Biochemist: The target is a peptidoglycan binding-like domain-containing protein from Streptomyces.

Its sequence is: MKFGPKFAAVFVSAGLLTAGAGVAPAGAASTATPQCTRQIQMKPVAEYSYYMMIPKSSSTVKCLLKEGNKNSGVVALQTALKFCYGADIVVDGDYGSRTASALHRVQMIYLFPEQSELWDGVYGPATANSIKFPWHRSNGEIMSTCTRRDGSG

The starting minibinder is: LSAEELERVLESIMALVEKGNAKMKALKKKNPSVPVLSPEELAKARVRAEELIQEAVAQGATTPAAVKSRAVRKLFREILRQQKEAQKHNPAAQ

Predicted structure:
Amino acid sequence: MKFGPKFAAVFVSAGLLTAGAGVAPAGAASTATPQCTRQIQMKPVAEYSYYMMIPKSSSTVKCLLKEGNKNSGVVALQTALKFCYGADIVVDGDYGSRTASALHRVQMIYLFPEQSELWDGVYGPATANSIKFPWHRSNGEIMSTCTRRDGSG
Amino acid sequence: LSAEELERVLESIMALVEKGNAKMKALKKKNPSVPVLSPEELAKARVRAEELIQEAVAQGATTPAAVKSRAVRKLFREILRQQKEAQKHNPAAQ
């Protein structure tokens, strides 16, 4: 089953909408960072069965989550905040003010202590590259090990 | 490293602490449980920053940037730890 990339609204919307009578949206599909809408399993070490859950758009892990978003990409972020950074939040897939505040503190304290312009409580590509995610055993048990999505750290 | 360079490092760390505290105050308006440093806690943070700068130099940091990076990372993590400990001891203060 592989409907994600073909199902991506950006792929279909960008190409087909410009052929319409309106033609106004040609620029609307251009360069914006896509929304994370799901989560994906990624292995930190190829030889092991351990995995991390990583926020993802239809096409890339370099995607955006912010206050107001409700999806399983938010579940992945909240899991990282709670289990790798000790945030006192509920993992409910709902990016509310508590999730935004937790991420803001993680950005300030752990990710970007010298780059205050990045203390914005928004999960974007810079945060995605730097934040650590917990490892899971194959049975789903969350481990105390936390690494960046590429296994480093 | 000269005393003047280390003093500039201290001031740049404290500018980050104050910026962070201002952002926490703004977040507290929407989320009352967000901790904010009092003026007393800010004064203690400055004293602690001085100690961490000296520690970074003693541990071999040789540039102002390296001293700042080590000291500010450790300072922020200590502040977080202290705030978490205070909330655990007195949860009504959240």

Structural biologist: All structures and binding outcomes here are computed predictions, not measurements.

Biochemist: Would a design with Leu27→Val and Lys68→Arg bind less well than the starting binder?

Structural biologist: Yes, it is predicted to bind far less well. Binder Leu27, in helix 1, rests against target Ser101 and His104, while Lys68, in helix 3, grazes target Glu114. The shorter valine may not reach its partners, but the design has no reliable pose to confirm that.

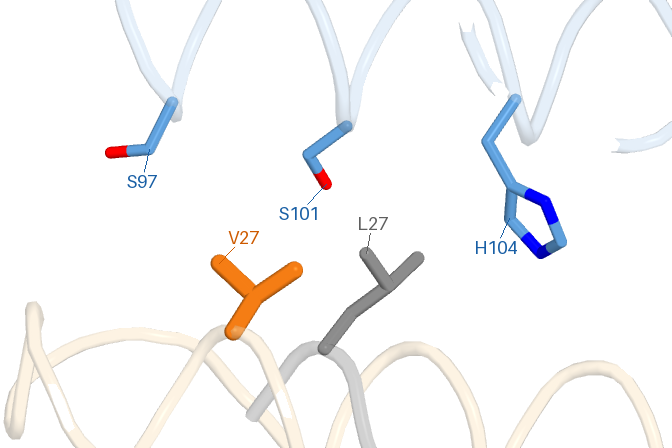
Leu27→Val near target Ser101 and His104, with the old side chain gray, the new one orange and target residues blue. In every panel, a dashed line is a polar contact in that particular model; the discussion ignores those that don't recur across predictions.

Biochemist: What's the effect of Met24→Phe with Asn31→Lys?

Structural biologist: Negative, strongly so in the prediction. Binder Met24, in helix 1, lies against target His104 and Arg105, and loop residue Asn31 skims target Ser97, Arg98 and Ser101. No dependable complex emerges. A rigid ring may fit poorly, or lysine may repel target Arg98.

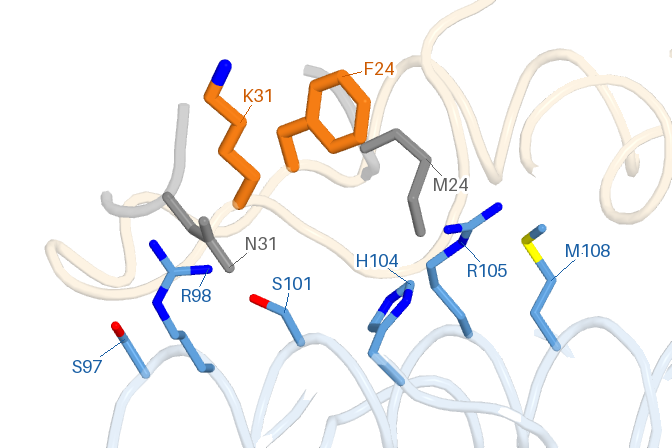
Met24→Phe and Asn31→Lys overlaid on the earlier pose, near target Arg98, His104 and Arg105.

Biochemist: Is binding enhanced by Ser69→Ala and Arg73→Lys?

Structural biologist: No, predicted binding is greatly diminished. In binder helix 3, Ser69 brushes target Glu114 and Arg73 leans on target Pro113. Both substitutions are conservative, yet the binder's placement becomes uncertain. These contacts don't explain so large a loss.

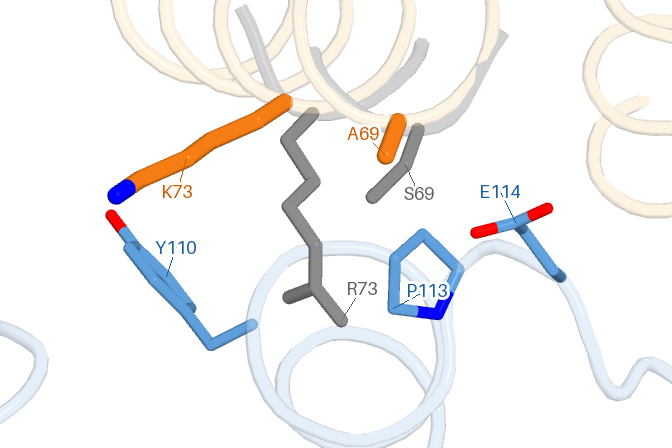
Ser69→Ala and Arg73→Lys overlaid on the earlier pose, near target Pro113 and Glu114.

Biochemist: Would Phe76→Ile with Leu80→Ala weaken binding?

Structural biologist: Yes, modelled binding is far weaker, with no credible pose. In helix 3, binder Phe76 nestles among target Met108, Ile109, Pro113 and Trp119, and Leu80 covers target Ile109 and Tyr110. Shrinking both may sacrifice too much hydrophobic contact, though neither can be blamed alone.

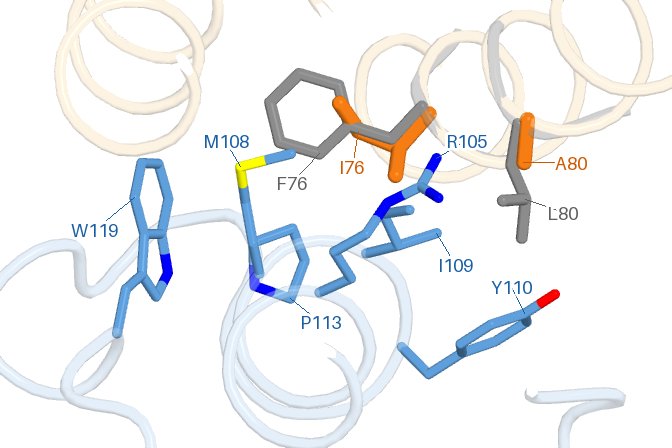
Phe76→Ile and Leu80→Ala overlaid on the earlier pose, near target Ile109, Tyr110 and Trp119.

Biochemist: What's the effect of Ala22→Glu and Ser33→Asp?

Structural biologist: Positive, by prediction. In the binder's loop, Ser33 hydrogen-bonds to target Arg98, and the negatively charged Asp33 makes that a salt bridge. Binder Lys68 also gains a salt bridge to target Glu114. Position 22, in helix 1, makes no lasting contact either way, so aspartate is the likelier contributor. Both substitutions enter the parent sequence, on which the next design builds.

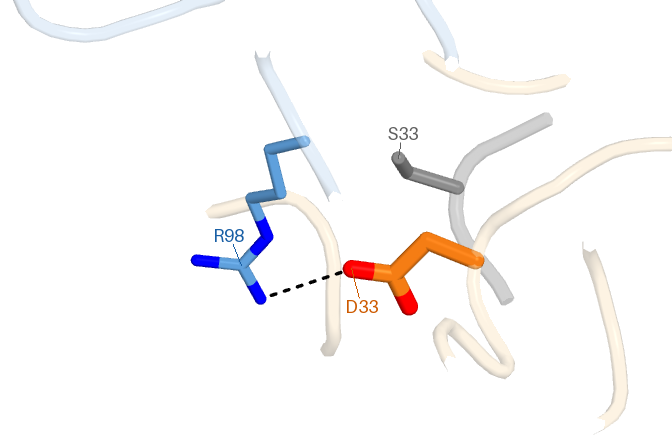
Ser33→Asp beside target Arg98.

Biochemist: Do Asn31→Tyr and Gln87→Trp enhance binding?

Structural biologist: No, computed binding is sharply diminished, and the pose is unresolved. Binder Asn31 sits lightly against target Ser97, Arg98 and Ser101, while Gln87, in helix 3, has no consistent partner. Tyrosine may crowd the loop's contact, although tryptophan could also be responsible.

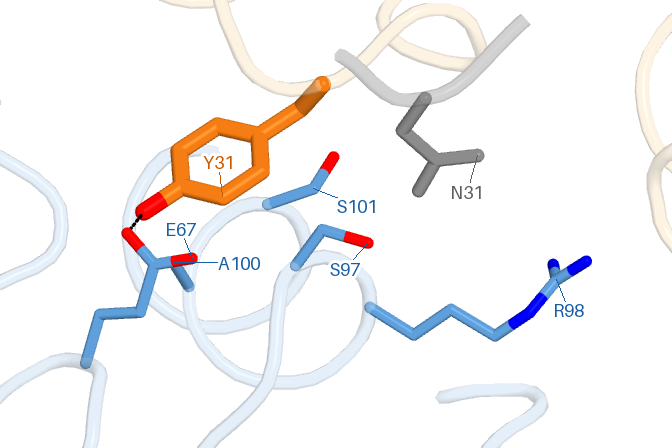
Asn31→Tyr near target Ser97, Arg98 and Ser101.

Biochemist: Would Lys23→Ile with Ser69→Asn bind less well than the parent sequence?

Structural biologist: Yes, less well in the model. Binder Lys23, in helix 1, lies along target Trp119, and isoleucine touches both that ring and target His104. Binder Asn69 turns a glancing contact with target Glu114 into a hydrogen bond. However, binder Lys68 loses its salt bridge to that glutamate, and binder Pro35 leaves target Arg105. Those losses may outweigh the local gains.

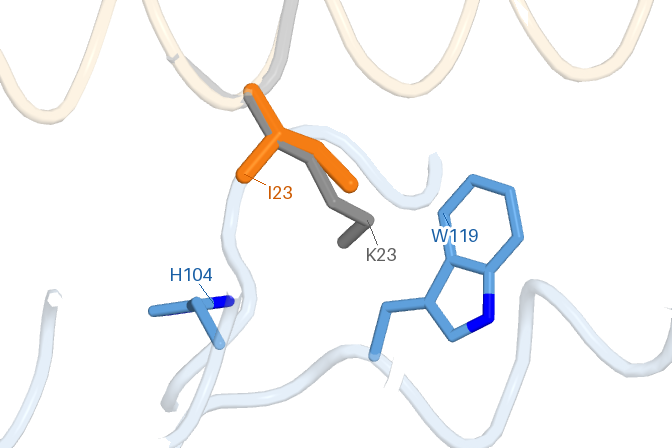
Lys23→Ile near target His104 and Trp119, with the old binder overlaid on the new pose.

Biochemist: How do Met24→Tyr and Val72→Lys affect binding?

Structural biologist: Negatively, with a large predicted loss and no trustworthy pose. Binder Met24 contacts target Arg105, and Val72, in helix 3, just reaches target Pro113 and Glu114. Both aromatic replacements at position 24 accompany steep losses, suggesting limited room, though neither comes alone.

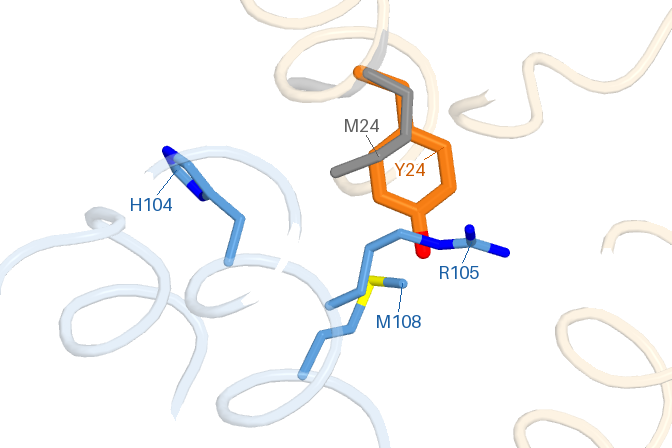
Met24→Tyr overlaid on the earlier pose, near target His104, Arg105 and Met108.

Biochemist: Is binding enhanced by Phe76→Tyr and Lys84→Arg?

Structural biologist: No, it is expected to be much diminished. Tyrosine would bring a hydroxyl into the target's nonpolar patch around Met108 and Trp119. Arginine might disturb the hydrogen bond from binder Lys84, in helix 3, to the backbone of target Gly86. Without a reliable complex, both explanations are tentative.

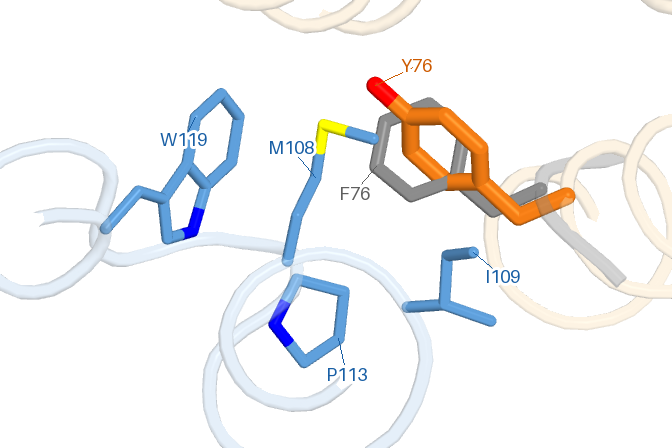
Phe76→Tyr overlaid on the earlier pose, near target Met108, Ile109, Pro113 and Trp119.

Biochemist: Would a design with Lys23→Phe and Phe76→Val bind less well?

Structural biologist: Yes, far less well by prediction. Both original binder residues touch target Trp119. Replacing a flexible chain with a ring, and a ring with a branched side chain less suited to helices, may spoil that fit. The new contacts cannot be assigned.

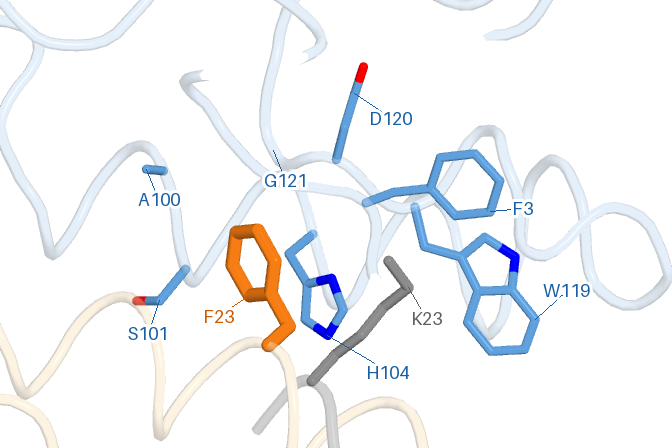
Lys23→Phe near target His104 and Trp119.

Biochemist: What's the effect of Gly20→Tyr with Leu27→Ser?

Structural biologist: Strongly negative in the model, with no settled pose. Binder Gly20, in helix 1, lies just within reach of target Met108 and Trp119, where tyrosine may not fit. Serine would probably also give up leucine's packing against target Ser101 and His104.

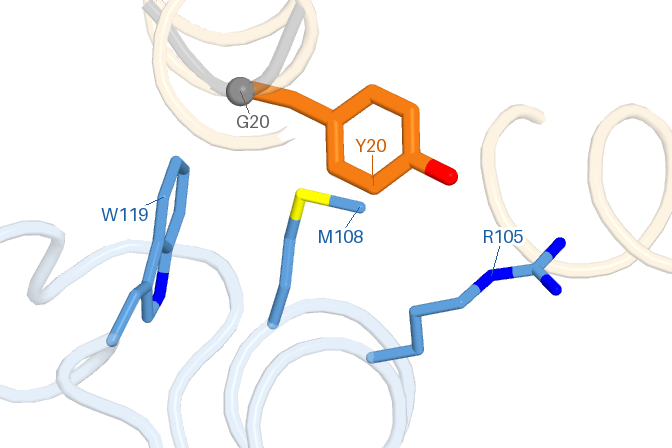
Gly20→Tyr overlaid on the earlier pose, near target Arg105, Met108 and Trp119.

Biochemist: Do Asn31→Glu and Arg77→Met enhance binding?

Structural biologist: No, predicted binding is diminished. Binder Glu31 replaces faint contacts with a hydrogen bond to target Ser97 and a salt bridge to target Arg98. In helix 3, Met77 keeps arginine's contact with target Tyr110 and adds target Ile109. Binder Lys68 loses its salt bridge to target Glu114, which may matter, but the local contacts don't explain the decline.

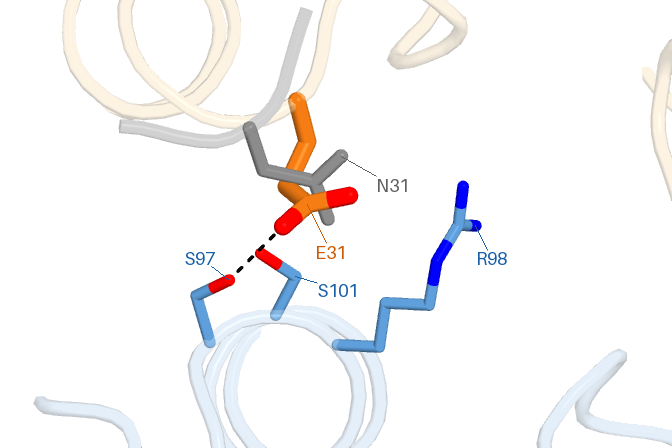
Asn31→Glu near target Ser97, Arg98 and Ser101.

Biochemist: Would Met24→Asn with Glu85→Leu bind less well than the parent sequence?

Structural biologist: No, it is predicted to bind better. Binder Asn24 trades methionine's packing against target Arg105 for a hydrogen bond to target His104, suggesting that a small amide suits this polar spot. Binder Val72 settles against target Glu114, while binder Lys19 loses its hydrogen bond and packing with target Ser116. Position 85, in helix 3, has no regular partner before or after. Both substitutions are carried forward.

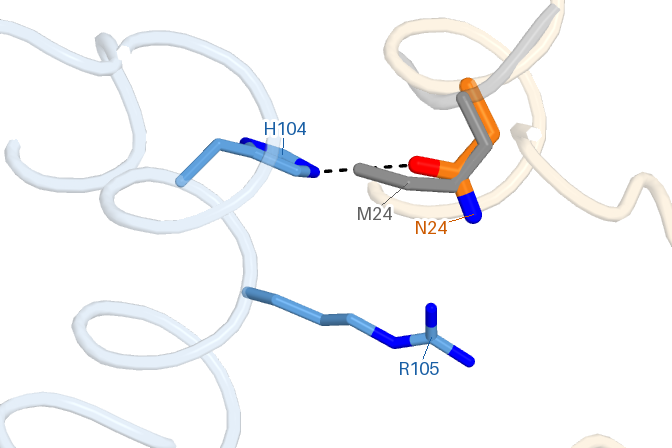
Met24→Asn beside target His104 and Arg105.

Biochemist: What's the effect of Leu80→Asp and Gln87→Met?

Structural biologist: Positive, as computed. Binder Leu80 offers only nonpolar contact with target Ile109 and Tyr110. Aspartate still touches that isoleucine, hydrogen-bonds to the tyrosine and forms a salt bridge with target Arg105, so it seems to suit the polar rim of the hydrophobic patch. Binder Lys19 regains contact with target Ser116. Position 87 remains without a steady partner, and both substitutions join the parent sequence.

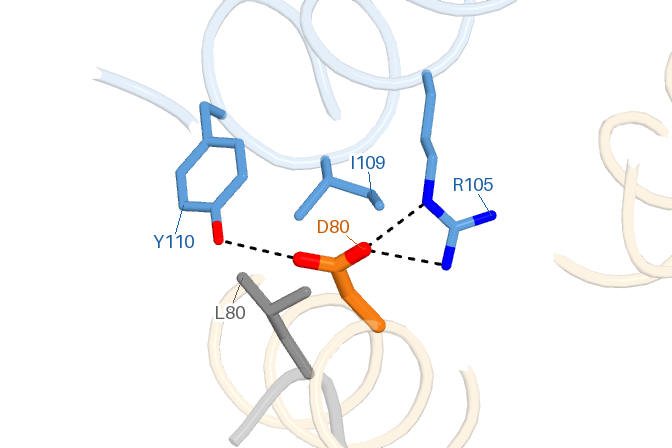
Leu80→Asp among target Arg105, Ile109 and Tyr110.

Biochemist: Is binding enhanced by Glu7→Gln and Ala86→Gly?

Structural biologist: No, predicted binding is essentially unaltered. Neither binder position, in helices 1 and 3 respectively, holds a contact with the target before or after. The parent sequence stays.

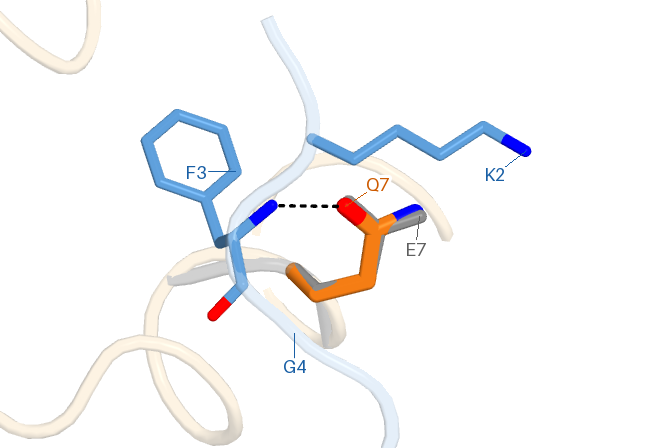
Glu7→Gln with target Lys2, Phe3 and Gly4, the old binder overlaid on the new pose.

Biochemist: Would Arg8→Glu with Ala86→Gly bind less well?

Structural biologist: No, about as well in the model. Binder position 8, in helix 1, also lacks a stable target contact with either side chain, which may be why reversing its charge matters little. Neither substitution is kept.

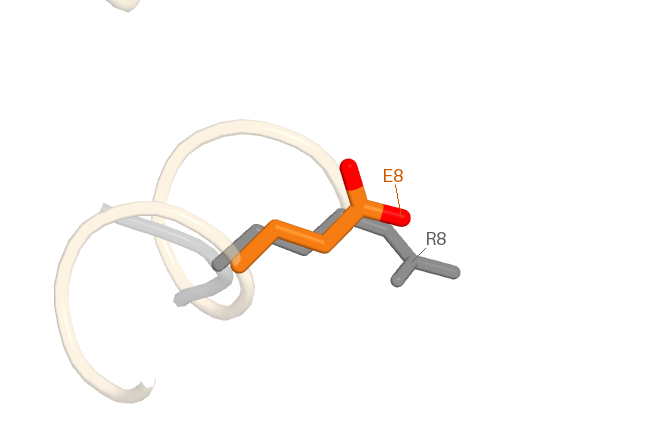
Arg8→Glu, with no target residue close enough to show.

Biochemist: What's the effect of Lys23→Arg and Phe76→Gly?

Structural biologist: Neutral, by prediction. Binder Gly76 gives up the ring's hydrophobic contacts and only grazes target Ile109. Arg23 stays against target His104 and swaps packing on target Trp119 for a hydrogen bond to its backbone. Binder Lys19 gains a hydrogen bond to target Ser116 and Asp80 packs against target Tyr110, while Asn24 loses its bond to target His104. The gains may offset the missing ring, and the parent sequence is unchanged.

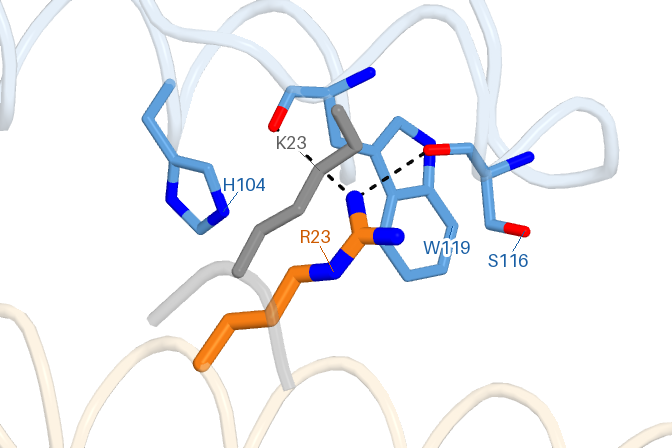
Lys23→Arg near target His104, Ser116 and Trp119.

Biochemist: Which design is best overall?

Structural biologist: The one carrying Ala22→Glu, Met24→Asn, Ser33→Asp, Leu80→Asp, Glu85→Leu and Gln87→Met. It is predicted to bind far better than the starting binder, with a confidently modelled interface.

Its sequence is: LSAEELERVLESIMALVEKGNEKNKALKKKNPDVPVLSPEELAKARVRAEELIQEAVAQGATTPAAVKSRAVRKLFREIDRQQKLAMKHNPAAQ

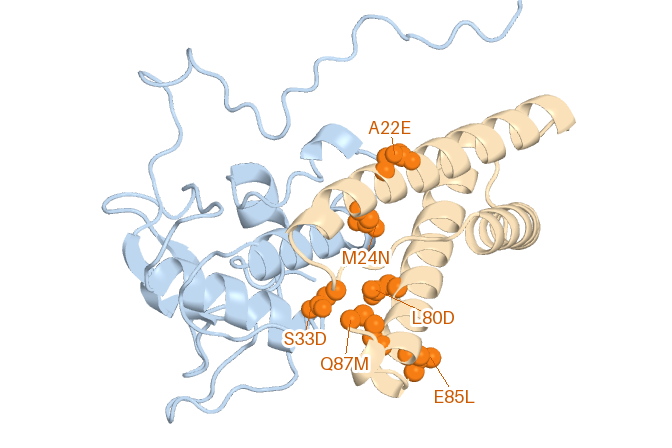
The final complex, with the target pale blue, the binder pale orange and side chains that differ from the start as orange spheres.

Biochemist: What does this target want from a binder?

Structural biologist: The predictions favor short polar side chains around a hydrophobic center: aspartate at binder position 33 for target Arg98, aspartate at 80 for target Arg105 and Tyr110, and asparagine at 24 for target His104. Each arrives alongside another substitution, so its individual credit is inferred.

In the center, binder Leu16, Lys19, Lys23 and Phe76 surround target Trp119, and Leu27 rests on target His104. Along binder helix 3, Lys68 pairs with target Glu114, a bridge missing from both weaker designs that keep a pose. Binder Val72, Arg73 and Arg77 cover target Glu114, Pro113 and Tyr110, respectively. At the edges, binder Lys30, Asn31, Gln83 and Lys84 make polar links to target Glu67, Arg98, Arg105 and the Tyr85 backbone.

The predictions disfavor designs with aromatic residues at binder positions 20, 23, 24 or 31, smaller residues at 27, or Ser69→Ala together with Arg73→Lys, though all this evidence comes from pairs. Phenylalanine is the safest choice at 76, where isoleucine, valine and tyrosine all accompany large losses. Still, glycine there is tolerated alongside binder Arg23, so the ring is not indispensable for predicted binding.